Researcher: The target is a peptidase C39-like domain-containing protein.

Target sequence: MTGVNMRFEFYNENPAGRNVGDCTVRAISKALGQSWDATYWNLCIEGNLLKDMPSSNAVWGAYLRRQGFERDIVRDDMSVADFATENPHGTYILALSGHVVCVQDSIIYDTWDSGNEIVLYYWMKED

Starting nanobody, numbered sequentially along the chain: DVQLVESGGGLVQPGGSLRLSCAASESGYLYQRMAWYRQGPGEQRELVAVIRGDGGTRYADSVKGRFTISRDNAKNMVYLLMSNLRPEDTAVYYCNRSRSGPWGQGTQVTVSS

Computed backbone of the complex, before any changes:
Amino acid sequence: MTGVNMRFEFYNENPAGRNVGDCTVRAISKALGQSWDATYWNLCIEGNLLKDMPSSNAVWGAYLRRQGFERDIVRDDMSVADFATENPHGTYILALSGHVVCVQDSIIYDTWDSGNEIVLYYWMKED
Amino acid sequence: DVQLVESGGGLVQPGGSLRLSCAASESGYLYQRMAWYRQGPGEQRELVAVIRGDGGTRYADSVKGRFTISRDNAKNMVYLLMSNLRPEDTAVYYCNRSRSGPWGQGTQVTVSS
Repeated sequence: MTGVNMRFEFYNENPAGRNVGDCTVRAISKALGQSWDATYWNLCIEGNLLKDMPSSNAVWGAYLRRQGFERDIVRDDMSVADFATENPHGTYILALSGHVVCVQDSIIYDTWDSGNEIVLYYWMKED
Repeated sequence: DVQLVESGGGLVQPGGSLRLSCAASESGYLYQRMAWYRQGPGEQRELVAVIRGDGGTRYADSVKGRFTISRDNAKNMVYLLMSNLRPEDTAVYYCNRSRSGPWGQGTQVTVSS
């Protein structure tokens, strides 16, 4: 008998409690176990190094590579919930259309239940 | 739960070849990153080869140039072609997405001198 397919947990560690387009800061802070502030500053540093905006895919991706993550693709039409079910162990940062979310040990950490959103690609720690 | 079944192992002489196969119980499971690991007697399980969802591959230094990981999506299979086998390749071989289990029974490869 299967239990819950997916578990969503509200997660927002923005120090002012705001939800302001900070999804990359939020997801990466959860994935790395670091504060929102530290994540924000590290992304800014990476952006400065690349002379690009901290929120750009190139910048937060470069930061993740520096942290030992690698990027990979998934099959077409895979939802966040499907991903969490099929990858029950570990920490993943999923890129969606216009959004980024952390899935850790089968739990979706986001400001809403993004389980039905479609995964475009993901990052995981190198093996 | 997805079950992974390894097969194709056996006894082979040094210099020989074997092709290992990995099947998953769920269609499409093998489309994503998959890897082969091996565990020799009294040793820790070690990464041997990785194939990513995008098709990129990576190999342990000890097998580079001799082993080839591949995927056949039509057959829902991942393979490890092992060539020029050596006694130190003797191990139980496993396929998985990562080190974090769950593990199948594996398939024994024995290279006798």

Modeller: Every structure and binding effect discussed here is predicted by computation, not measured.

Researcher: The first trial changes the binder from G to R at position 53, D to P at position 54 and R to I at position 99. What happens?

Modeller: It ranks far lower, with no reliable binding arrangement. In the starting design, G53 and D54 in CDR2 make backbone hydrogen bonds to the target's D72, while R99 in CDR3 only grazes the target's D127. A bulky arginine and a rigid proline may disturb the CDR2 contact, but their effects cannot be separated. The starting design remains the incumbent.

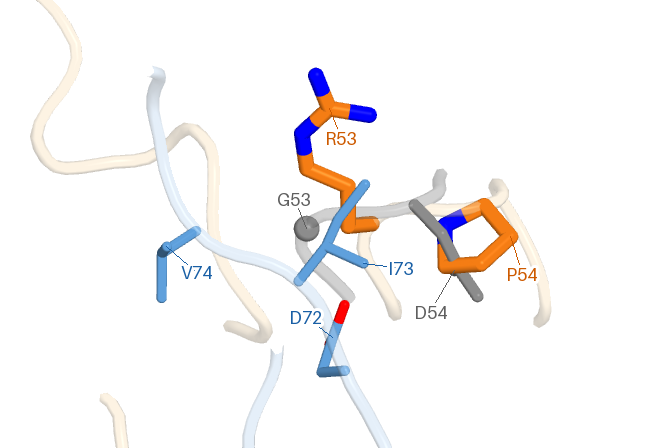
G to R at position 53 and D to P at position 54 near target D72, I73 and V74, with old side chains gray, new ones orange and target residues blue. Dashes in these pictures mark polar contacts in a single prediction; the text follows the consensus of the predictions, so the two can differ.

Researcher: What about Y to F at position 31, Q to L at position 32 and S to R at position 98?

Modeller: Together they are predicted to strengthen binding, and this becomes the incumbent. In CDR1, Y31 has no stable contact, whereas F31 rests against the target's V74 and R75. L32 gives up glutamine's hydrogen bonds to target N87 and Y122 for nonpolar contact with M78. In CDR3, S98 hardly reaches the target, but R98 lies against its G90, Y92 and M124, hydrogen-bonds to Y92 and the K125 backbone, and forms a salt bridge with D127. The binder's R33 also switches from target E70 and D127 to E126. Both hydrophobic contact and charge pairing may contribute.

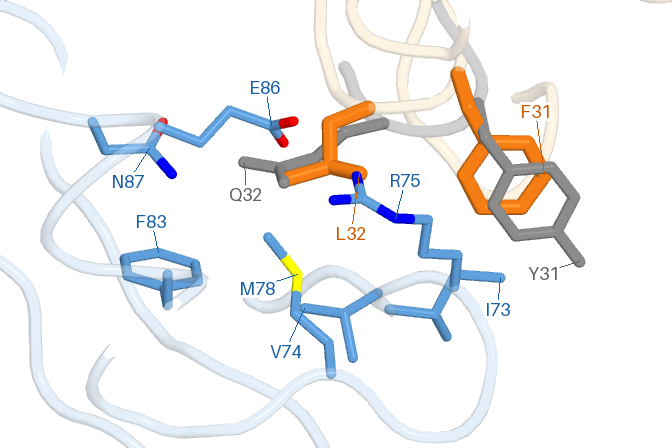
Q to L at position 32 and Y to F at position 31, with target V74, R75, M78 and N87.

Researcher: And G to R at position 56 alone?

Modeller: The modelled interaction gets stronger, so R56 is carried forward. Neither residue holds a steady target contact at this CDR2 position, so direct contacts do not explain the gain. Elsewhere, the binder's R52 and R58 gain salt bridges to target E70 and E126 respectively, and its L32 reaches target V74, while its Y37 and S100 lose hydrogen bonds. The benefit may be indirect.

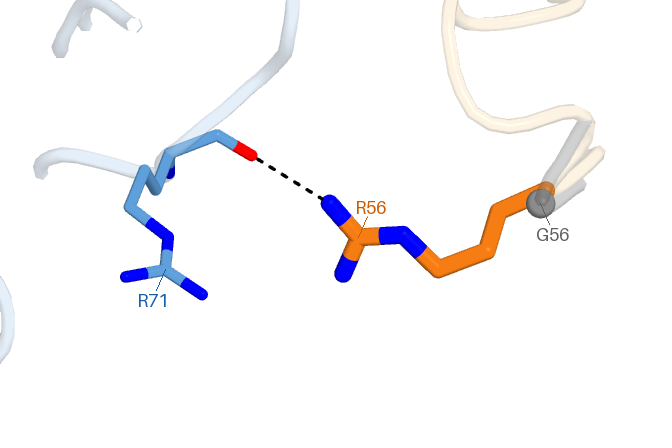
G to R at position 56, with target R71.

Researcher: Next comes F to L at position 31 with D to E at position 54.

Modeller: That pair is predicted to bind much worse, and its placement is uncertain. The incumbent's F31 leans on the target's R75, and leucine may be a poor substitute for a flat ring. Binder D54 touches target I73 and makes a backbone hydrogen bond to D72, despite their like charges. Glutamate keeps that charge and adds length. Either substitution could be responsible.

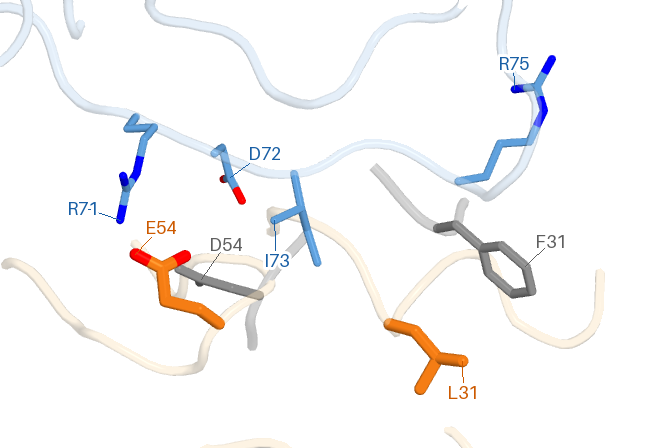
D to E at position 54 and F to L at position 31, with target D72, I73 and R75.

Researcher: How does R to S at position 33 fare alongside G to F at position 53?

Modeller: It ranks far below the incumbent and finds no dependable fit. R33 in CDR1 lies against the target's M124 and pairs with E126, a job for which serine lacks both reach and charge. Phenylalanine meanwhile adds a large ring where the binder's backbone meets target D72. Both are plausible liabilities.

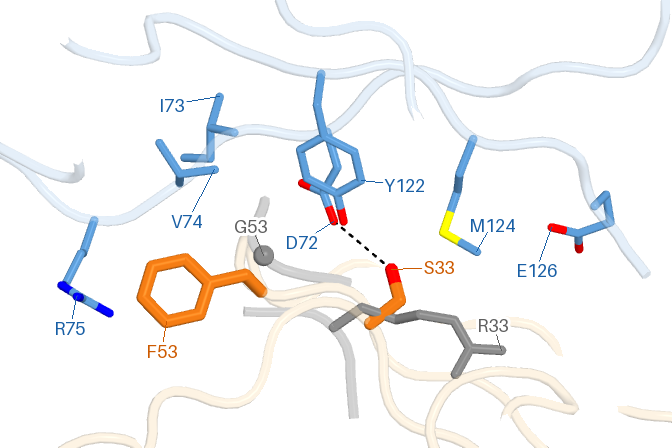
R to S at position 33 and G to F at position 53, with target D72, M124 and E126.

Researcher: Take G to R at position 28, R to Y at position 52 and G to P at position 53.

Modeller: These are predicted to diminish binding sharply, leaving the new contacts unknown. In the incumbent, the backbone of G28 in CDR1 hydrogen-bonds to the target's R75, and arginine would put another positive charge nearby. Tyrosine cannot reproduce the salt bridge from binder R52 to target E70, and proline restricts the backbone at 53. No single cause is isolated.

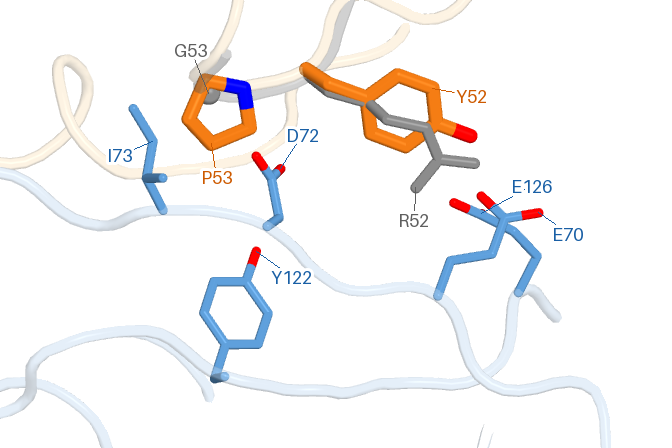
R to Y at position 52 and G to P at position 53, laid onto the incumbent's pose near target E70 and D72.

Researcher: In CDR3, what about R to H at position 97, S to H at position 100 and G to N at position 101?

Modeller: The modelled interaction gets far weaker, with no trustworthy pose. The binder's R97 forms a salt bridge with target E86 and a hydrogen bond with N87, which a shorter, mostly neutral histidine would struggle to keep. Binder S100 sits against target H89 and G101 just brushes it, so larger residues might also crowd that spot.

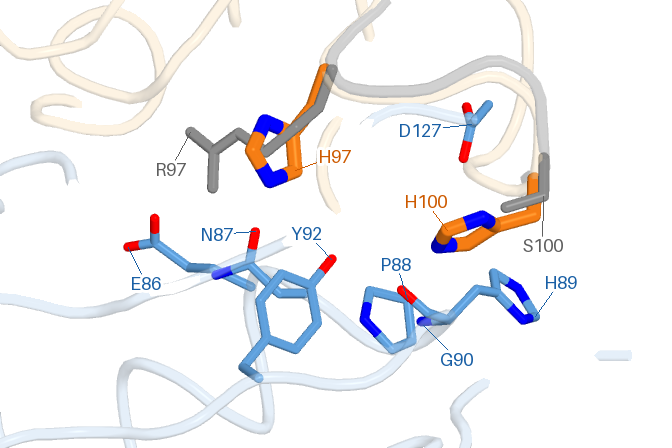
S to H at position 100 and R to H at position 97, laid onto the incumbent's pose near target E86, N87 and H89.

Researcher: Suppose we take F to Y at position 31, L to Q at position 32 and R to S at position 98.

Modeller: Restoring those starting residues is predicted to weaken binding greatly. Y31 still touches the target's R75, and Q32 regains its hydrogen bonds to target N87 and Y122 in place of leucine's contacts with V74 and M78. S98 keeps none of arginine's interactions, and binder G28 and R99 lose their backbone hydrogen bonds to the target. This supports F31, L32 and R98 as a group.

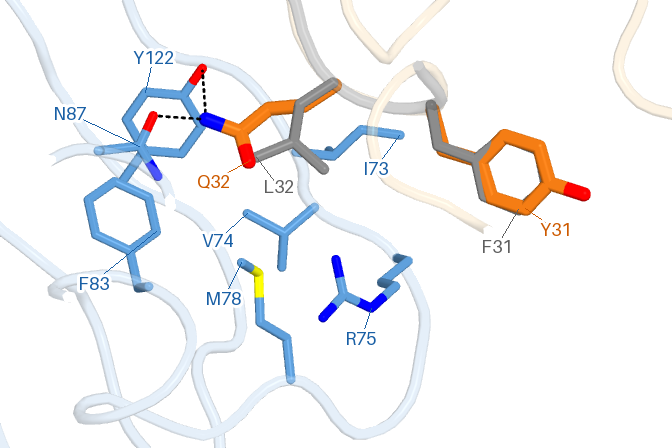
L to Q at position 32 and F to Y at position 31, with target V74, R75, M78, N87 and Y122.

Researcher: What comes of R to H at position 33, G to Y at position 53 and R to H at position 99?

Modeller: The design ranks much lower, and no convincing complex emerges. Histidine at 33 probably forfeits the salt bridge to target E126, and tyrosine adds bulk beside target D72. The incumbent's R99 bonds to target D127 through its backbone, so that side chain may matter less.

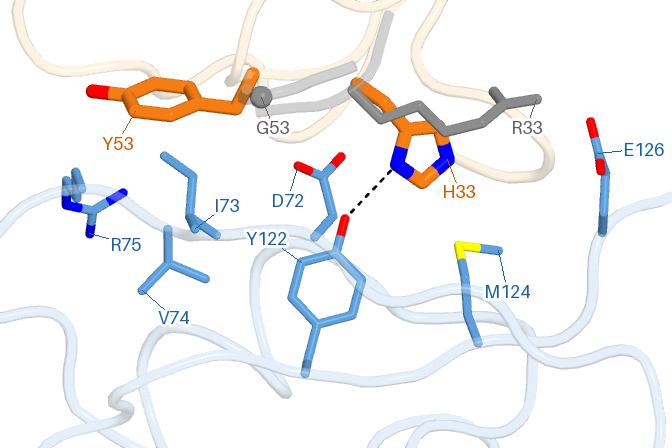
R to H at position 33 and G to Y at position 53, with target D72, M124 and E126.

Researcher: And G to N at position 53, by itself?

Modeller: That alone is predicted to bind far worse, without a settled pose. Even a modest polar side chain is enough to do harm here. I infer that the backbone hydrogen bond to target D72 needs glycine's small size or its conformational freedom, which could also account for the earlier results involving this position.

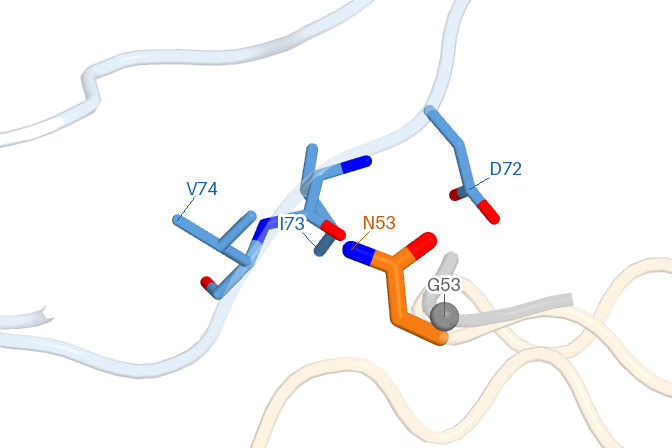
G to N at position 53, laid onto the incumbent's pose near target D72, I73 and V74.

Researcher: Consider Y to W at position 29, G to M at position 53 and R to M at position 98.

Modeller: The modelled interaction becomes much weaker, and the binder's location is unclear. Y29 in CDR1 rests on the target's E86, and methionine at 98 cannot form arginine's salt bridge to target D127. With G53 also replaced, we learn little about tryptophan at 29.

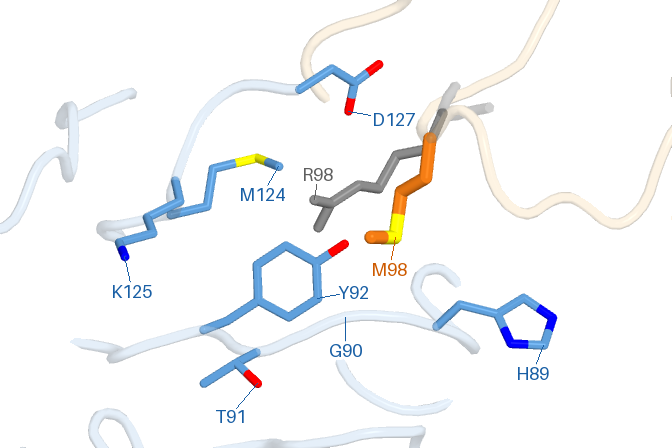
R to M at position 98, with target Y92, M124, K125 and D127.

Researcher: What about G to H at position 53 with R to Q at position 98?

Modeller: The combination is predicted to diminish binding greatly and yields no reliable structure. Glutamine can donate hydrogen bonds, but has no charge to pair with the target's D127. Again, losing the glycine beside target D72 might suffice.

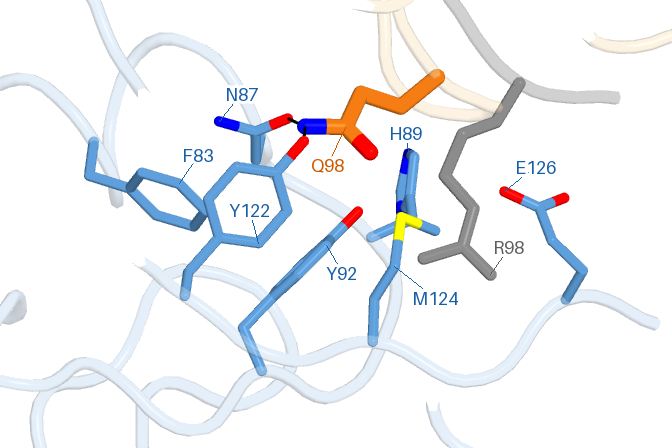
R to Q at position 98, with target Y92, M124 and E126.

Researcher: Now R to K at position 52 and R to K at position 99.

Modeller: This is predicted to boost binding, and it becomes the incumbent. K52 keeps arginine's salt bridge to target E70 and its contact with D72, and also pairs with E126, which the binder's R58 releases. K99 loses the backbone hydrogen bond to target D127 and only skims it. A compact amine between the target's glutamates is an appealing explanation, though the substitutions are not tested separately.

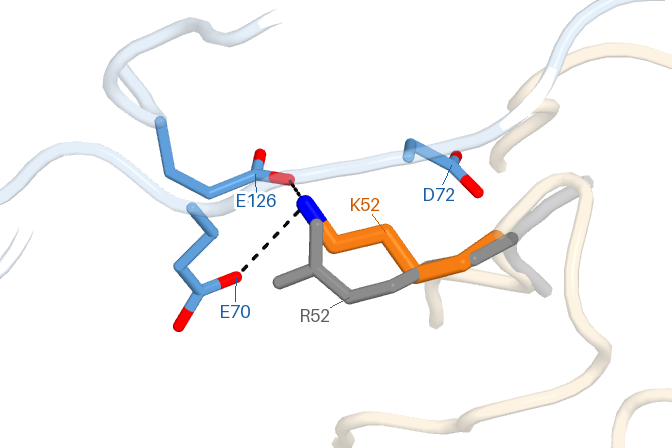
R to K at position 52, with target E70, D72 and E126.

Researcher: How does R to P at position 56 do?

Modeller: It ranks far lower. In the current incumbent, R56 hydrogen-bonds to the backbone of target R71, while P56 makes no lasting contact. Binder K52 picks up that bond, but F31 loses target I73 and V74, L32 loses M78, and R97 comes close to the like-charged target R75. Proline may reshape CDR2 and shift how the whole binder sits.

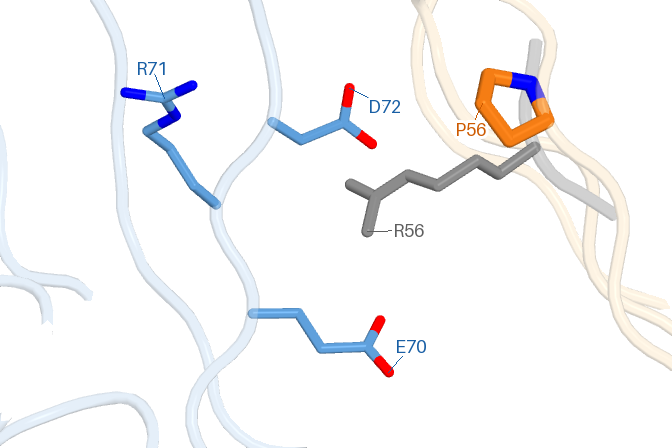
R to P at position 56, with target E70, R71 and D72.

Researcher: Take F to G at position 31, G to R at position 53 and S to L at position 100.

Modeller: Those are predicted to weaken binding severely, with the docking left unresolved. Glycine at 31 removes the ring that covers target I73, V74 and R75. Arginine and leucine add bulk beside target D72 and H89 respectively. Their individual costs are unknown.

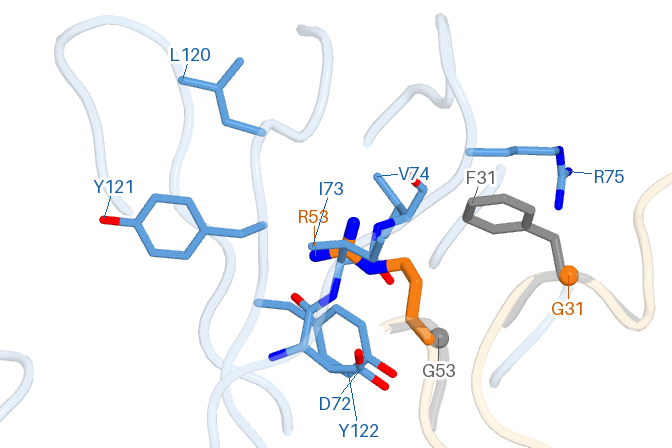
G to R at position 53 and F to G at position 31, laid onto the incumbent's pose near target D72, I73, V74 and R75.

Researcher: And K to R at position 52 with R to A at position 97?

Modeller: This is predicted to bind much worse, with no credible pose. Lysine at 52 bridges target E70 and E126, but arginine serves there in earlier incumbents. Suspicion therefore falls mainly on alanine at 97, which can supply neither the salt bridge to target E86 nor the hydrogen bond to N87.

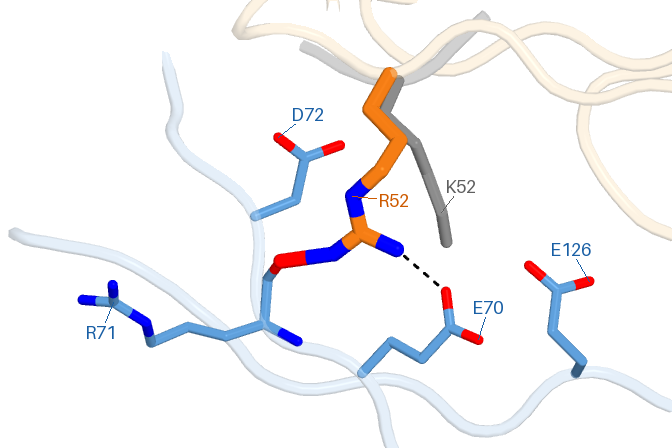
K to R at position 52, with target E70, D72 and E126.

Researcher: What of R to G at position 56 and R to N at position 98?

Modeller: The modelled interaction gets far weaker. G56 drops the bond to the target's R71 backbone, which binder K52 takes over. N98 keeps the hydrogen bond to target Y92 but loses those to the K125 backbone and the charged D127, suggesting that polarity cannot replace arginine's length and charge. The binder's G28, Y29 and F31 also lose contacts, and both substitutions may share the cost.

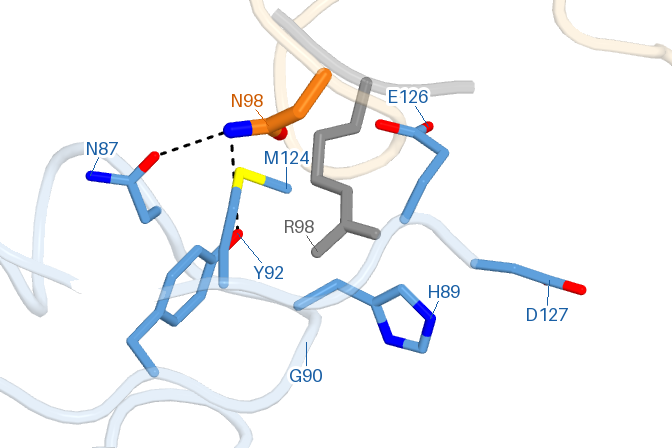
R to N at position 98, with target Y92, M124 and D127.

Researcher: Which design comes out best overall?

Modeller: The one carrying F31, L32, K52, R56, R98 and K99. It ranks far above the start, and its interface is predicted with confidence.

Its sequence is: DVQLVESGGGLVQPGGSLRLSCAASESGYLFLRMAWYRQGPGEQRELVAVIKGDGRTRYADSVKGRFTISRDNAKNMVYLLMSNLRPEDTAVYYCNRRKSGPWGQGTQVTVSS

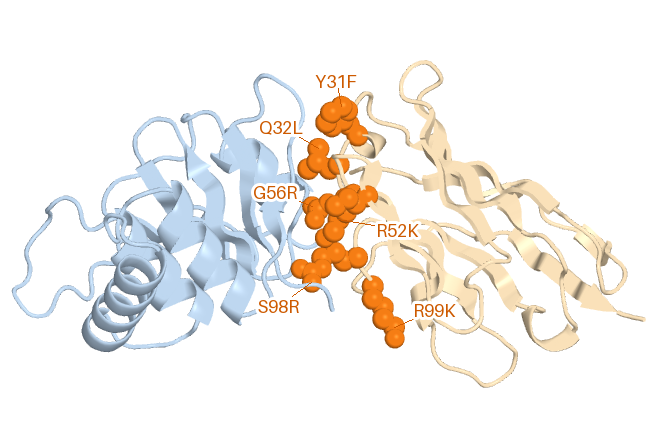
The whole final complex, with the target pale blue, the binder pale orange and side chains that differ from the start as orange spheres.

Researcher: So what does this target want from a binder?

Modeller: The predictions favor positive side chains facing its acidic residues: binder K52 and R58 at target E70, K52 and R33 at E126, R97 at E86, and R98 at D127, where it also reaches Y92 and the K125 backbone. They favor an aromatic F31 over target I73 to R75 and a nonpolar L32 against V74 and M78. Binder G28, G53 and D54 supply backbone hydrogen bonds, while Y29 and S100 rest on target E86 and H89.

The single substitutions give the firmest guidance: keep glycine at 53, prefer arginine at 56, and avoid proline there. The predictions also discourage shortening or neutralizing the arginines at 33, 97 and 98, or removing the ring at 31, though that evidence comes from combined substitutions.